The target is a GNAT family acetyltransferase from Bacilli.

Target sequence: MLTLQQMSREEYTNYLSNAVIDYAADKITAGTWTKDEAIGLANDAFADLLPQGIDTPNEYLYTIHRSNIPIGHIWLHYKDQAAFIYDFLIFADYRNKGYGSEAMTCLEQRAKQIGAVKLSLHVFAHNKQAVHVYEKAGFQYTDHTMAKNI

Starting minibinder sequence: QRFKDTKNYRSLKAIFKNRAKVSGLEEEVLIRQAVEILRLFGYSEEEAMEMAREIFEDIKKEMQ

Structure prediction before any mutation:
Amino acid sequence: MLTLQQMSREEYTNYLSNAVIDYAADKITAGTWTKDEAIGLANDAFADLLPQGIDTPNEYLYTIHRSNIPIGHIWLHYKDQAAFIYDFLIFADYRNKGYGSEAMTCLEQRAKQIGAVKLSLHVFAHNKQAVHVYEKAGFQYTDHTMAKNI
Amino acid sequence: QRFKDTKNYRSLKAIFKNRAKVSGLEEEVLIRQAVEILRLFGYSEEEAMEMAREIFEDIKKEMQ
Repeated sequence: MLTLQQMSREEYTNYLSNAVIDYAADKITAGTWTKDEAIGLANDAFADLLPQGIDTPNEYLYTIHRSNIPIGHIWLHYKDQAAFIYDFLIFADYRNKGYGSEAMTCLEQRAKQIGAVKLSLHVFAHNKQAVHVYEKAGFQYTDHTMAKNI
Repeated sequence: QRFKDTKNYRSLKAIFKNRAKVSGLEEEVLIRQAVEILRLFGYSEEEAMEMAREIFEDIKKEMQ
């Protein structure tokens, strides 16, 4: 049985540094940011979204547990009856065991408990595994943002 | 523009200054971690090593 528990301050500090690095890498891969500015821009983005860190209102930062073992992270943003998944990660040792789908079911119930009637996300096109998990969970594309170099 | 004057430099320095303070890891281990991040961003091994050394020289000066 999976549970969602709010991050401790220590868990949050470790989560944040890794999340900033990973987001910068994704933005470089997507072609949105250059490698020379990416981590600074990622830091700015997280500081804007979490101005009070783990204590920021309406930002729910969870560690995913299975039998009291941490197996991943989720960051859920809530506003005006809508919830948005800013981040969702199953740690490498726990992938391909159905835990991603199980975690999405758990998160949906938690979002309803918070008051959400809609759950949305953004996923990088190059993250094929995440796209598969979300489609299997019943998410549908609303838009595509596309670019090419000229 | 020098790497030392970039947002990436300031951000990575802040991250690794904190890791050095709280982790107890040897400097060589922390430098390798920094190199791995810079490699993930697309820098060559040689570029990443030079950049990481510059960061850690600065960190050492600030922690004295």

Every structure and binding effect described here was computed, and none was observed in an experiment.

The first design changed the binder's threonine 6 to lysine, phenylalanine 41 to tryptophan and tyrosine 43 to aspartate, and the predicted effect on binding was an impairment. Phe41, in helix 2, had nestled against the target's Ala24, Ala25, Ile28 and Ile39. In the binder's loops, Tyr43 had leaned on target Lys35 and hydrogen bonded to Asp36, which Thr6 only grazed. The mutant could not be placed reliably. A larger ring may have crowded the hydrophobic patch, or the new aspartate may have repelled Asp36, but the mutations were not tested separately.

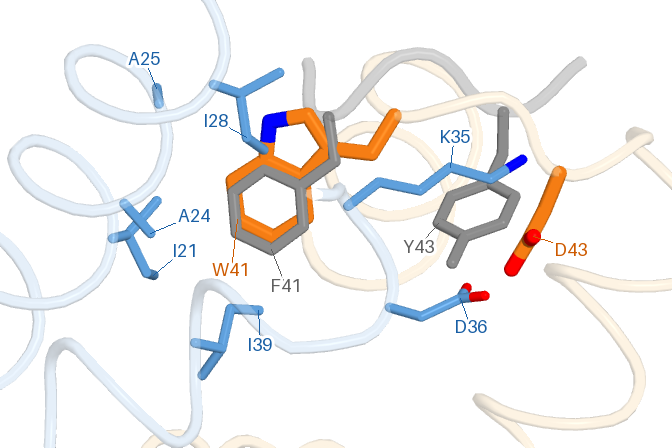
Phenylalanine 41 to tryptophan and tyrosine 43 to aspartate near target Ile28, Lys35, Asp36 and Ile39, with old side chains gray, new ones orange and target residues blue. These views use one predicted model apiece and draw its polar contacts as dashes; some don't hold up in repeat predictions, and the text doesn't count them.

The binder bearing asparagine 8 to glutamine was predicted to engage the target far more tightly than the starting sequence did, and it became the working design. In helix 1, Asn8 had hydrogen bonded to the target backbone at Lys35, Asp36, Ala38, Ile39 and Gly40. Gln8 kept the bond to Lys35 and rested against Asp36 and Ile39, while binder Arg19 gained a hydrogen bond to target Ser17. Glutamine carries the same amide on a longer arm, which may have let the helix settle more favorably.

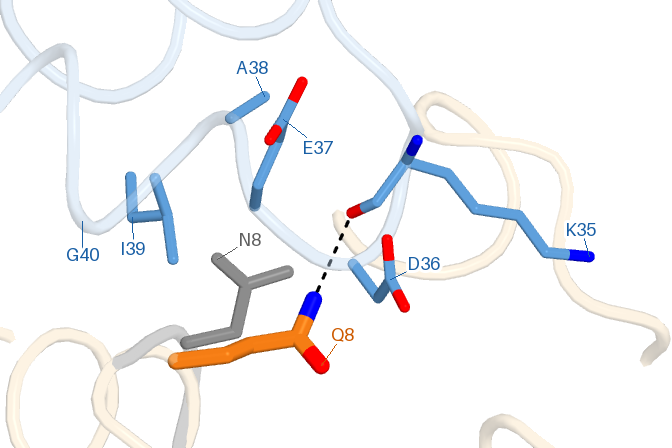
Asparagine 8 to glutamine beside the target stretch from Lys35 to Gly40.

Mutating lysine 7 to asparagine, isoleucine 15 to threonine and tyrosine 43 to glutamine rendered the modelled binder much less potent at binding than the working design. Lys7 had formed a salt bridge with target Asp44, Ile15 had touched target Ile21 and Ile39, and Tyr43 had lain against target Lys35. No dependable complex emerged. The design gave up a charge, a hydrophobic side chain and an aromatic ring together, and any of those losses could have mattered.

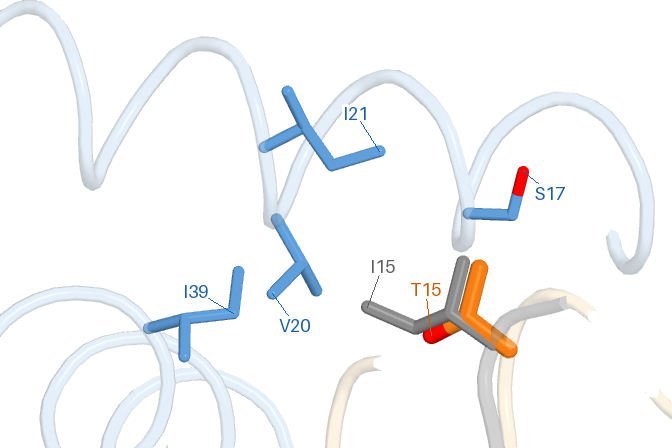
Isoleucine 15 to threonine, overlaid on the earlier design's pose, with target Ser17, Val20, Ile21 and Ile39.

Next came serine 11 to threonine, arginine 19 to glutamate and phenylalanine 41 to isoleucine, a large regression from the working design in computed binding. Ser11 had sat against target Ile39, Arg19 had hydrogen bonded to target Ser17 and Asn18, and Phe41 had covered the hydrophobic patch, including target Ile21. The mutant's position was uncertain. Reversing the charge at 19 and removing the ring at 41 were both plausible causes.

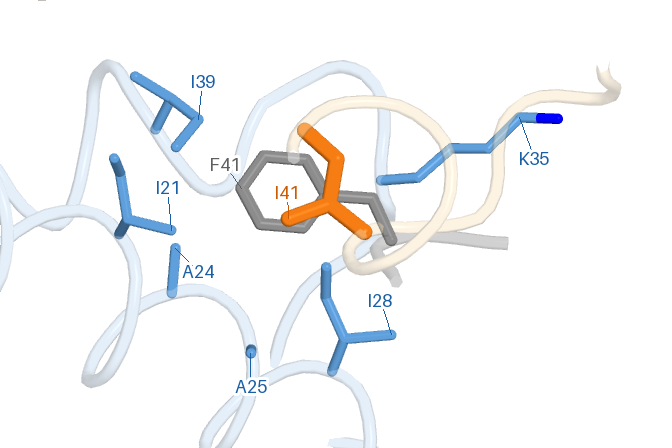
Phenylalanine 41 to isoleucine among target Ile21, Ala24, Ala25, Ile28 and Ile39.

Relative to the working design, tyrosine 43 to glutamate seemed in the prediction to strongly disfavor complex formation. The tyrosine had rested on target Lys35, and without it no convincing bound arrangement was found. Glutamate might look like a natural partner for a lysine, but it lacks the ring's broad surface, and here it may also have brought negative charge too near target Asp36.

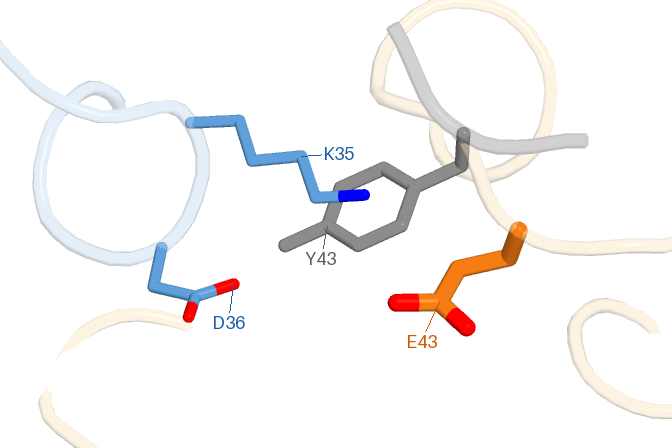
Tyrosine 43 to glutamate next to target Lys35 and Asp36.

In silico, leucine 40 to proline sharply lowered the expected affinity. Leu40 had contacted target Ala25 from helix 2, and the proline version had no trustworthy placement. Proline cannot donate the backbone hydrogen bond that a helix relies on, so it probably distorted the turn that also presents the binder's Phe41.

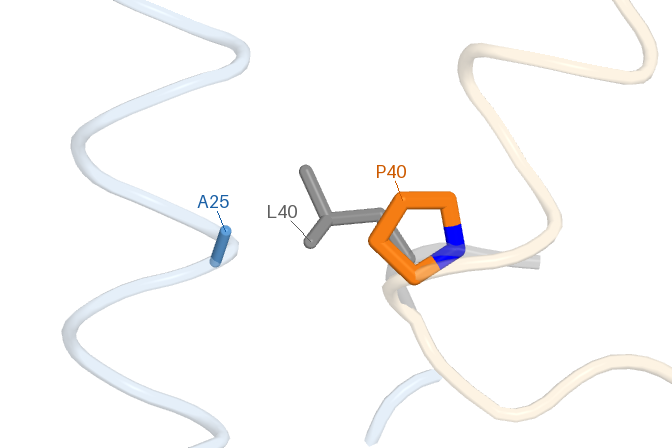
Leucine 40 to proline opposite target Ala25.

For leucine 40 to arginine, the computed verdict on binding was a probable improvement. Arg40 preserved the contact with target Ala25 and also reached target Asp22, forming a salt bridge. Its hydrocarbon stem apparently stood in for leucine while its charged tip found a partner beside the hydrophobic patch. Arg40 joined Gln8 in the working design.

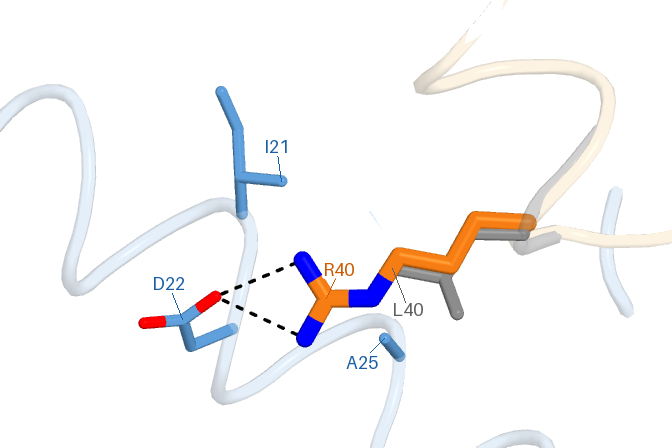
Leucine 40 to arginine with target Ile21, Asp22 and Ala25.

With glycine 42 changed to isoleucine, the binder was modelled as holding the target far less tightly than the working design did. This loop glycine had only brushed target Lys35, whereas Ile42 pressed against both Lys35 and Ile28. Binder Tyr43 gained a hydrogen bond to the Lys35 backbone and binder Glu47 a salt bridge to its side chain, but Arg19 lost its bond to target Ser17. A side chain branched so near the backbone may have strained the loop and shifted the binder.

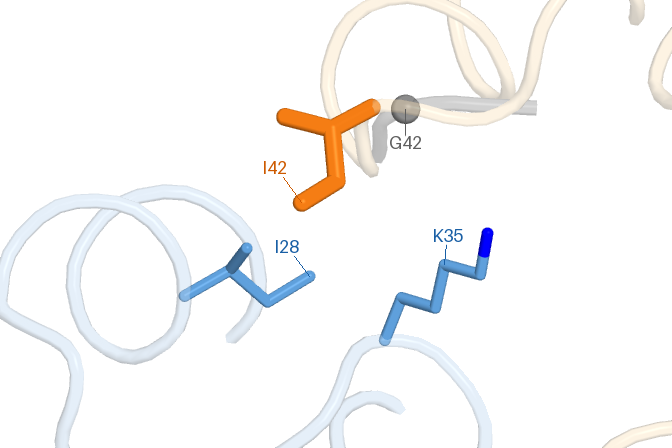
Glycine 42 to isoleucine near target Ile28 and Lys35.

Together, glutamine 8 to glutamate, serine 11 to valine and arginine 19 to phenylalanine were predicted to make a much weaker binder than the working design. These helix 1 residues had supplied, respectively, a hydrogen bond to the target's Lys35 backbone, contact with its Ile39, and hydrogen bonds to its Ser17 and Asn18. The new complex could not be modelled with confidence. Losing hydrogen bond donors at 8 and 19 was a reasonable explanation, though no mutation was isolated.

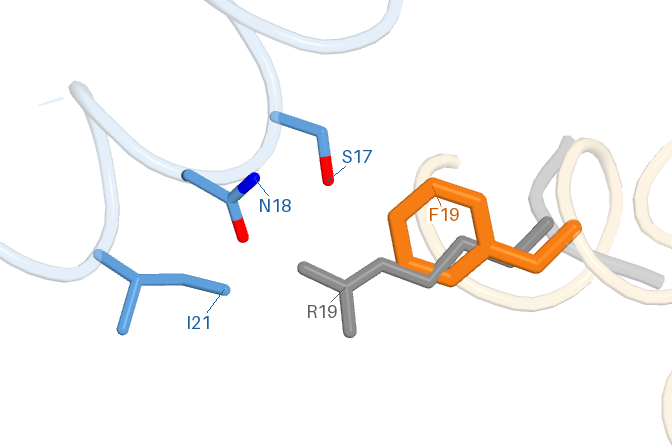
Arginine 19 to phenylalanine, superimposed on the earlier design's pose, with target Ser17, Asn18 and Ile21.

Lysine 4 to proline registered as a steep regression in predicted binding. Neither residue made lasting contact with the target from this loop, so direct contacts did not explain the result. Elsewhere, binder Lys7 settled against target Asp44, Tyr43 bonded to the target's Lys35 backbone, and Arg19 let go of target Ser17. Proline may have constrained the approach to helix 1.

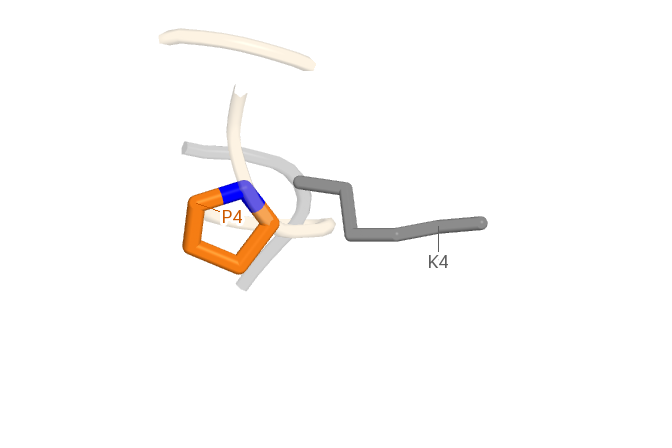
Lysine 4 to proline, with no target residue near enough to be drawn.

Compared with the working design, phenylalanine 41 to methionine appeared to make the modelled complex much less favorable. Phe41 had spanned target Ile21, Ala24, Ala25, Ile28 and Ile39, and the methionine design found no well-defined seat. Because this mutation came alone, it suggested that hydrophobicity was not enough here: a flexible chain seemed a poor substitute for a flat, rigid ring.

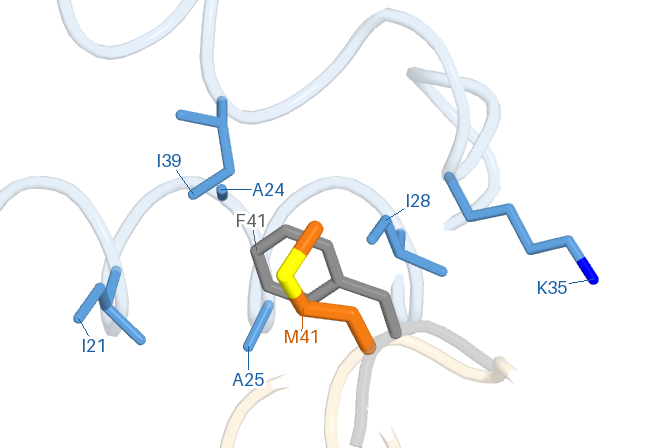
Phenylalanine 41 to methionine among target Ile21, Ala24, Ala25, Ile28 and Ile39.

In the calculations, lysine 7 to arginine, leucine 12 to methionine and arginine 40 to lysine greatly reduced affinity. Arg7 kept the salt bridge to target Asp44 and added a hydrogen bond to the target's Gly40 backbone, while Met12 touched target Ile39 as leucine had. Lys40 still met target Ala25 but no longer reached Asp22, and binder Phe41 lost contact with target Ile21. Those losses may have driven the decline, although the blame could not be pinned on one mutation.

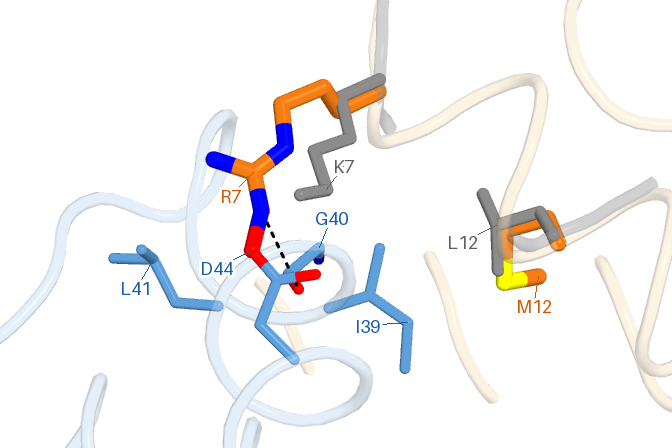
Lysine 7 to arginine and leucine 12 to methionine with target Ile39, Gly40, Leu41 and Asp44.

For arginine 40 to tryptophan, the forecast was a severe impairment of binding. Trp40 lay across target Ile21, Asp22 and Ala25 but could not replace the salt bridge to Asp22. Once again, binder Tyr43 gained a bond to the target's Lys35 backbone as Arg19 lost target Ser17. Extra bulk seemed to be no compensation for the missing charge pair.

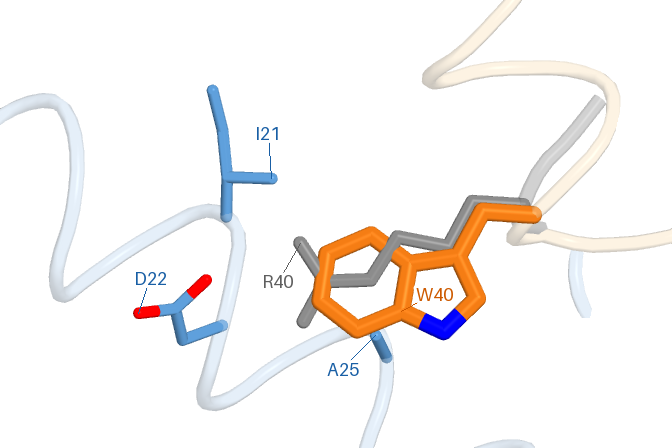
Arginine 40 to tryptophan with target Ile21, Asp22 and Ala25.

The binder carrying tyrosine 43 to lysine was expected to grip the target much less tightly than the working design. Lys43 traded the ring's contact with target Lys35 for a salt bridge to Asp36. Binder Ser11, Arg19 and Val22 picked up contacts with target Asn43, Ser17 and Thr13, respectively, but Gln8 lost its hold on target Lys35, Asp36 and Ile39. With both charges faring badly at position 43, the tyrosine ring itself looked important.

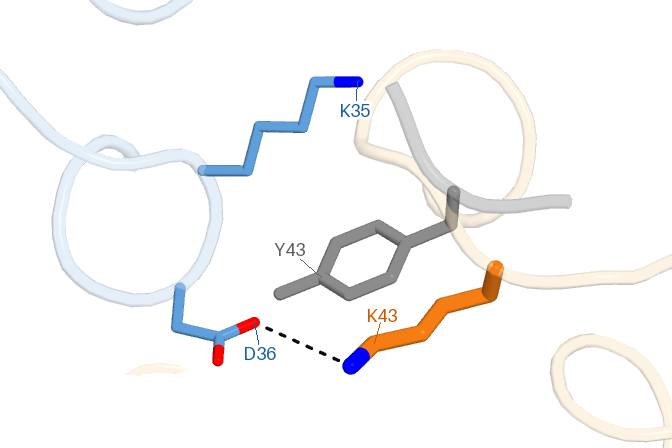
Tyrosine 43 to lysine next to target Lys35 and Asp36.

Glycine 42 to tyrosine left the binder about equally potent in predicted binding, and it was not carried forward. Where glycine had hardly met the target, Tyr42 contacted target Ile28 and Thr29, hydrogen bonded to Thr29, and bonded through its backbone to target Lys35. The position evidently had room for a large residue, but the added contacts brought no clear gain.

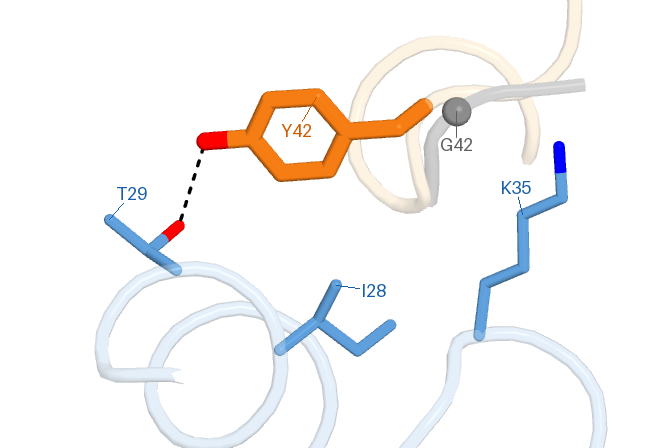
Glycine 42 to tyrosine near target Ile28, Thr29 and Lys35.

Combining asparagine 18 to glutamine, isoleucine 37 to valine and methionine 51 to arginine gave a computed improvement in binding over the working design, and all three were kept. Gln18 skimmed target Thr13 and Val37 touched target Ile21, much as their predecessors had. In helix 3, Met51 had lacked a steady partner, whereas Arg51 formed a salt bridge with target Asp36, which binder Gln8 stopped touching. That bridge was a plausible source of the gain, but it was never tested alone.

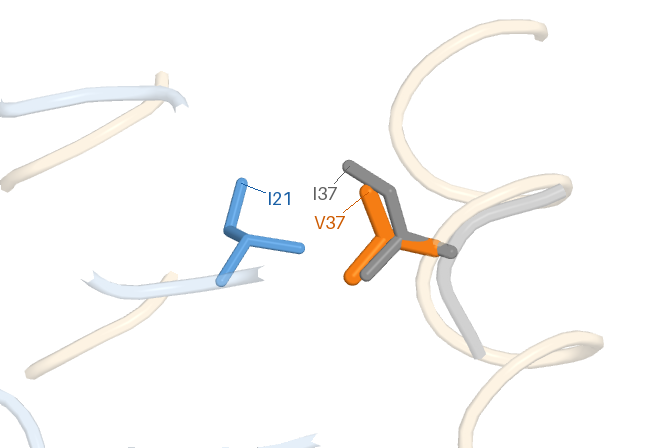
Isoleucine 37 to valine beside target Ile21.

This design was the best overall and was predicted to bind far better than the start, with a confidently modelled interface. It carried the new residues Gln8, Gln18, Val37, Arg40 and Arg51.

Final sequence: QRFKDTKQYRSLKAIFKQRAKVSGLEEEVLIRQAVEVLRRFGYSEEEAMERAREIFEDIKKEMQ

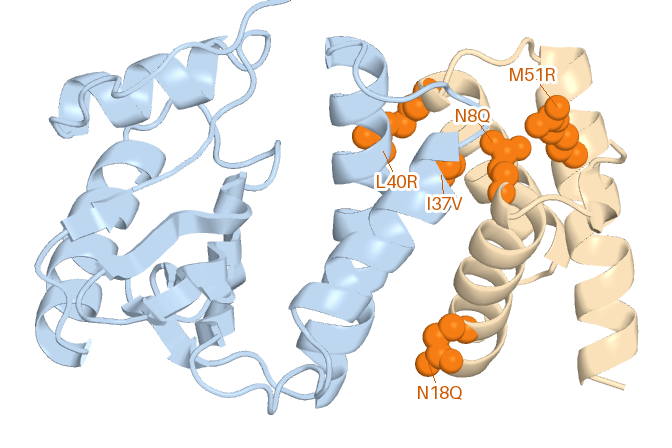
The whole final complex, with the target pale blue, the binder pale orange and side chains that differ from the start as orange spheres.

For this target, the predictions favored a hydrophobic center with well-placed polar groups around it. Binder Phe41 covered the target's Ile21, Ala24, Ala25, Ile28 and Ile39, supported by small Ser11 and aliphatic Leu12, Ile15 and Val37. Positive side chains met the target's acids: Lys7 with Asp44, Arg40 with Asp22 and Arg51 with Asp36. The target's Lys35 loop was best served by a glutamine at binder position 8 and a tyrosine at 43, while Arg19 offered hydrogen bonds to target Ser17 and Asn18.

The predictions argued against replacing the binder's Phe41 or Tyr43, putting proline at 4 or 40, placing isoleucine at 42, or giving up the salt bridge from Arg40. Designs in which Arg19 slipped off target Ser17 also fared poorly, even as they gained contacts elsewhere. What the predictions favored was keeping the center intact while reaching the acidic residues at its edge.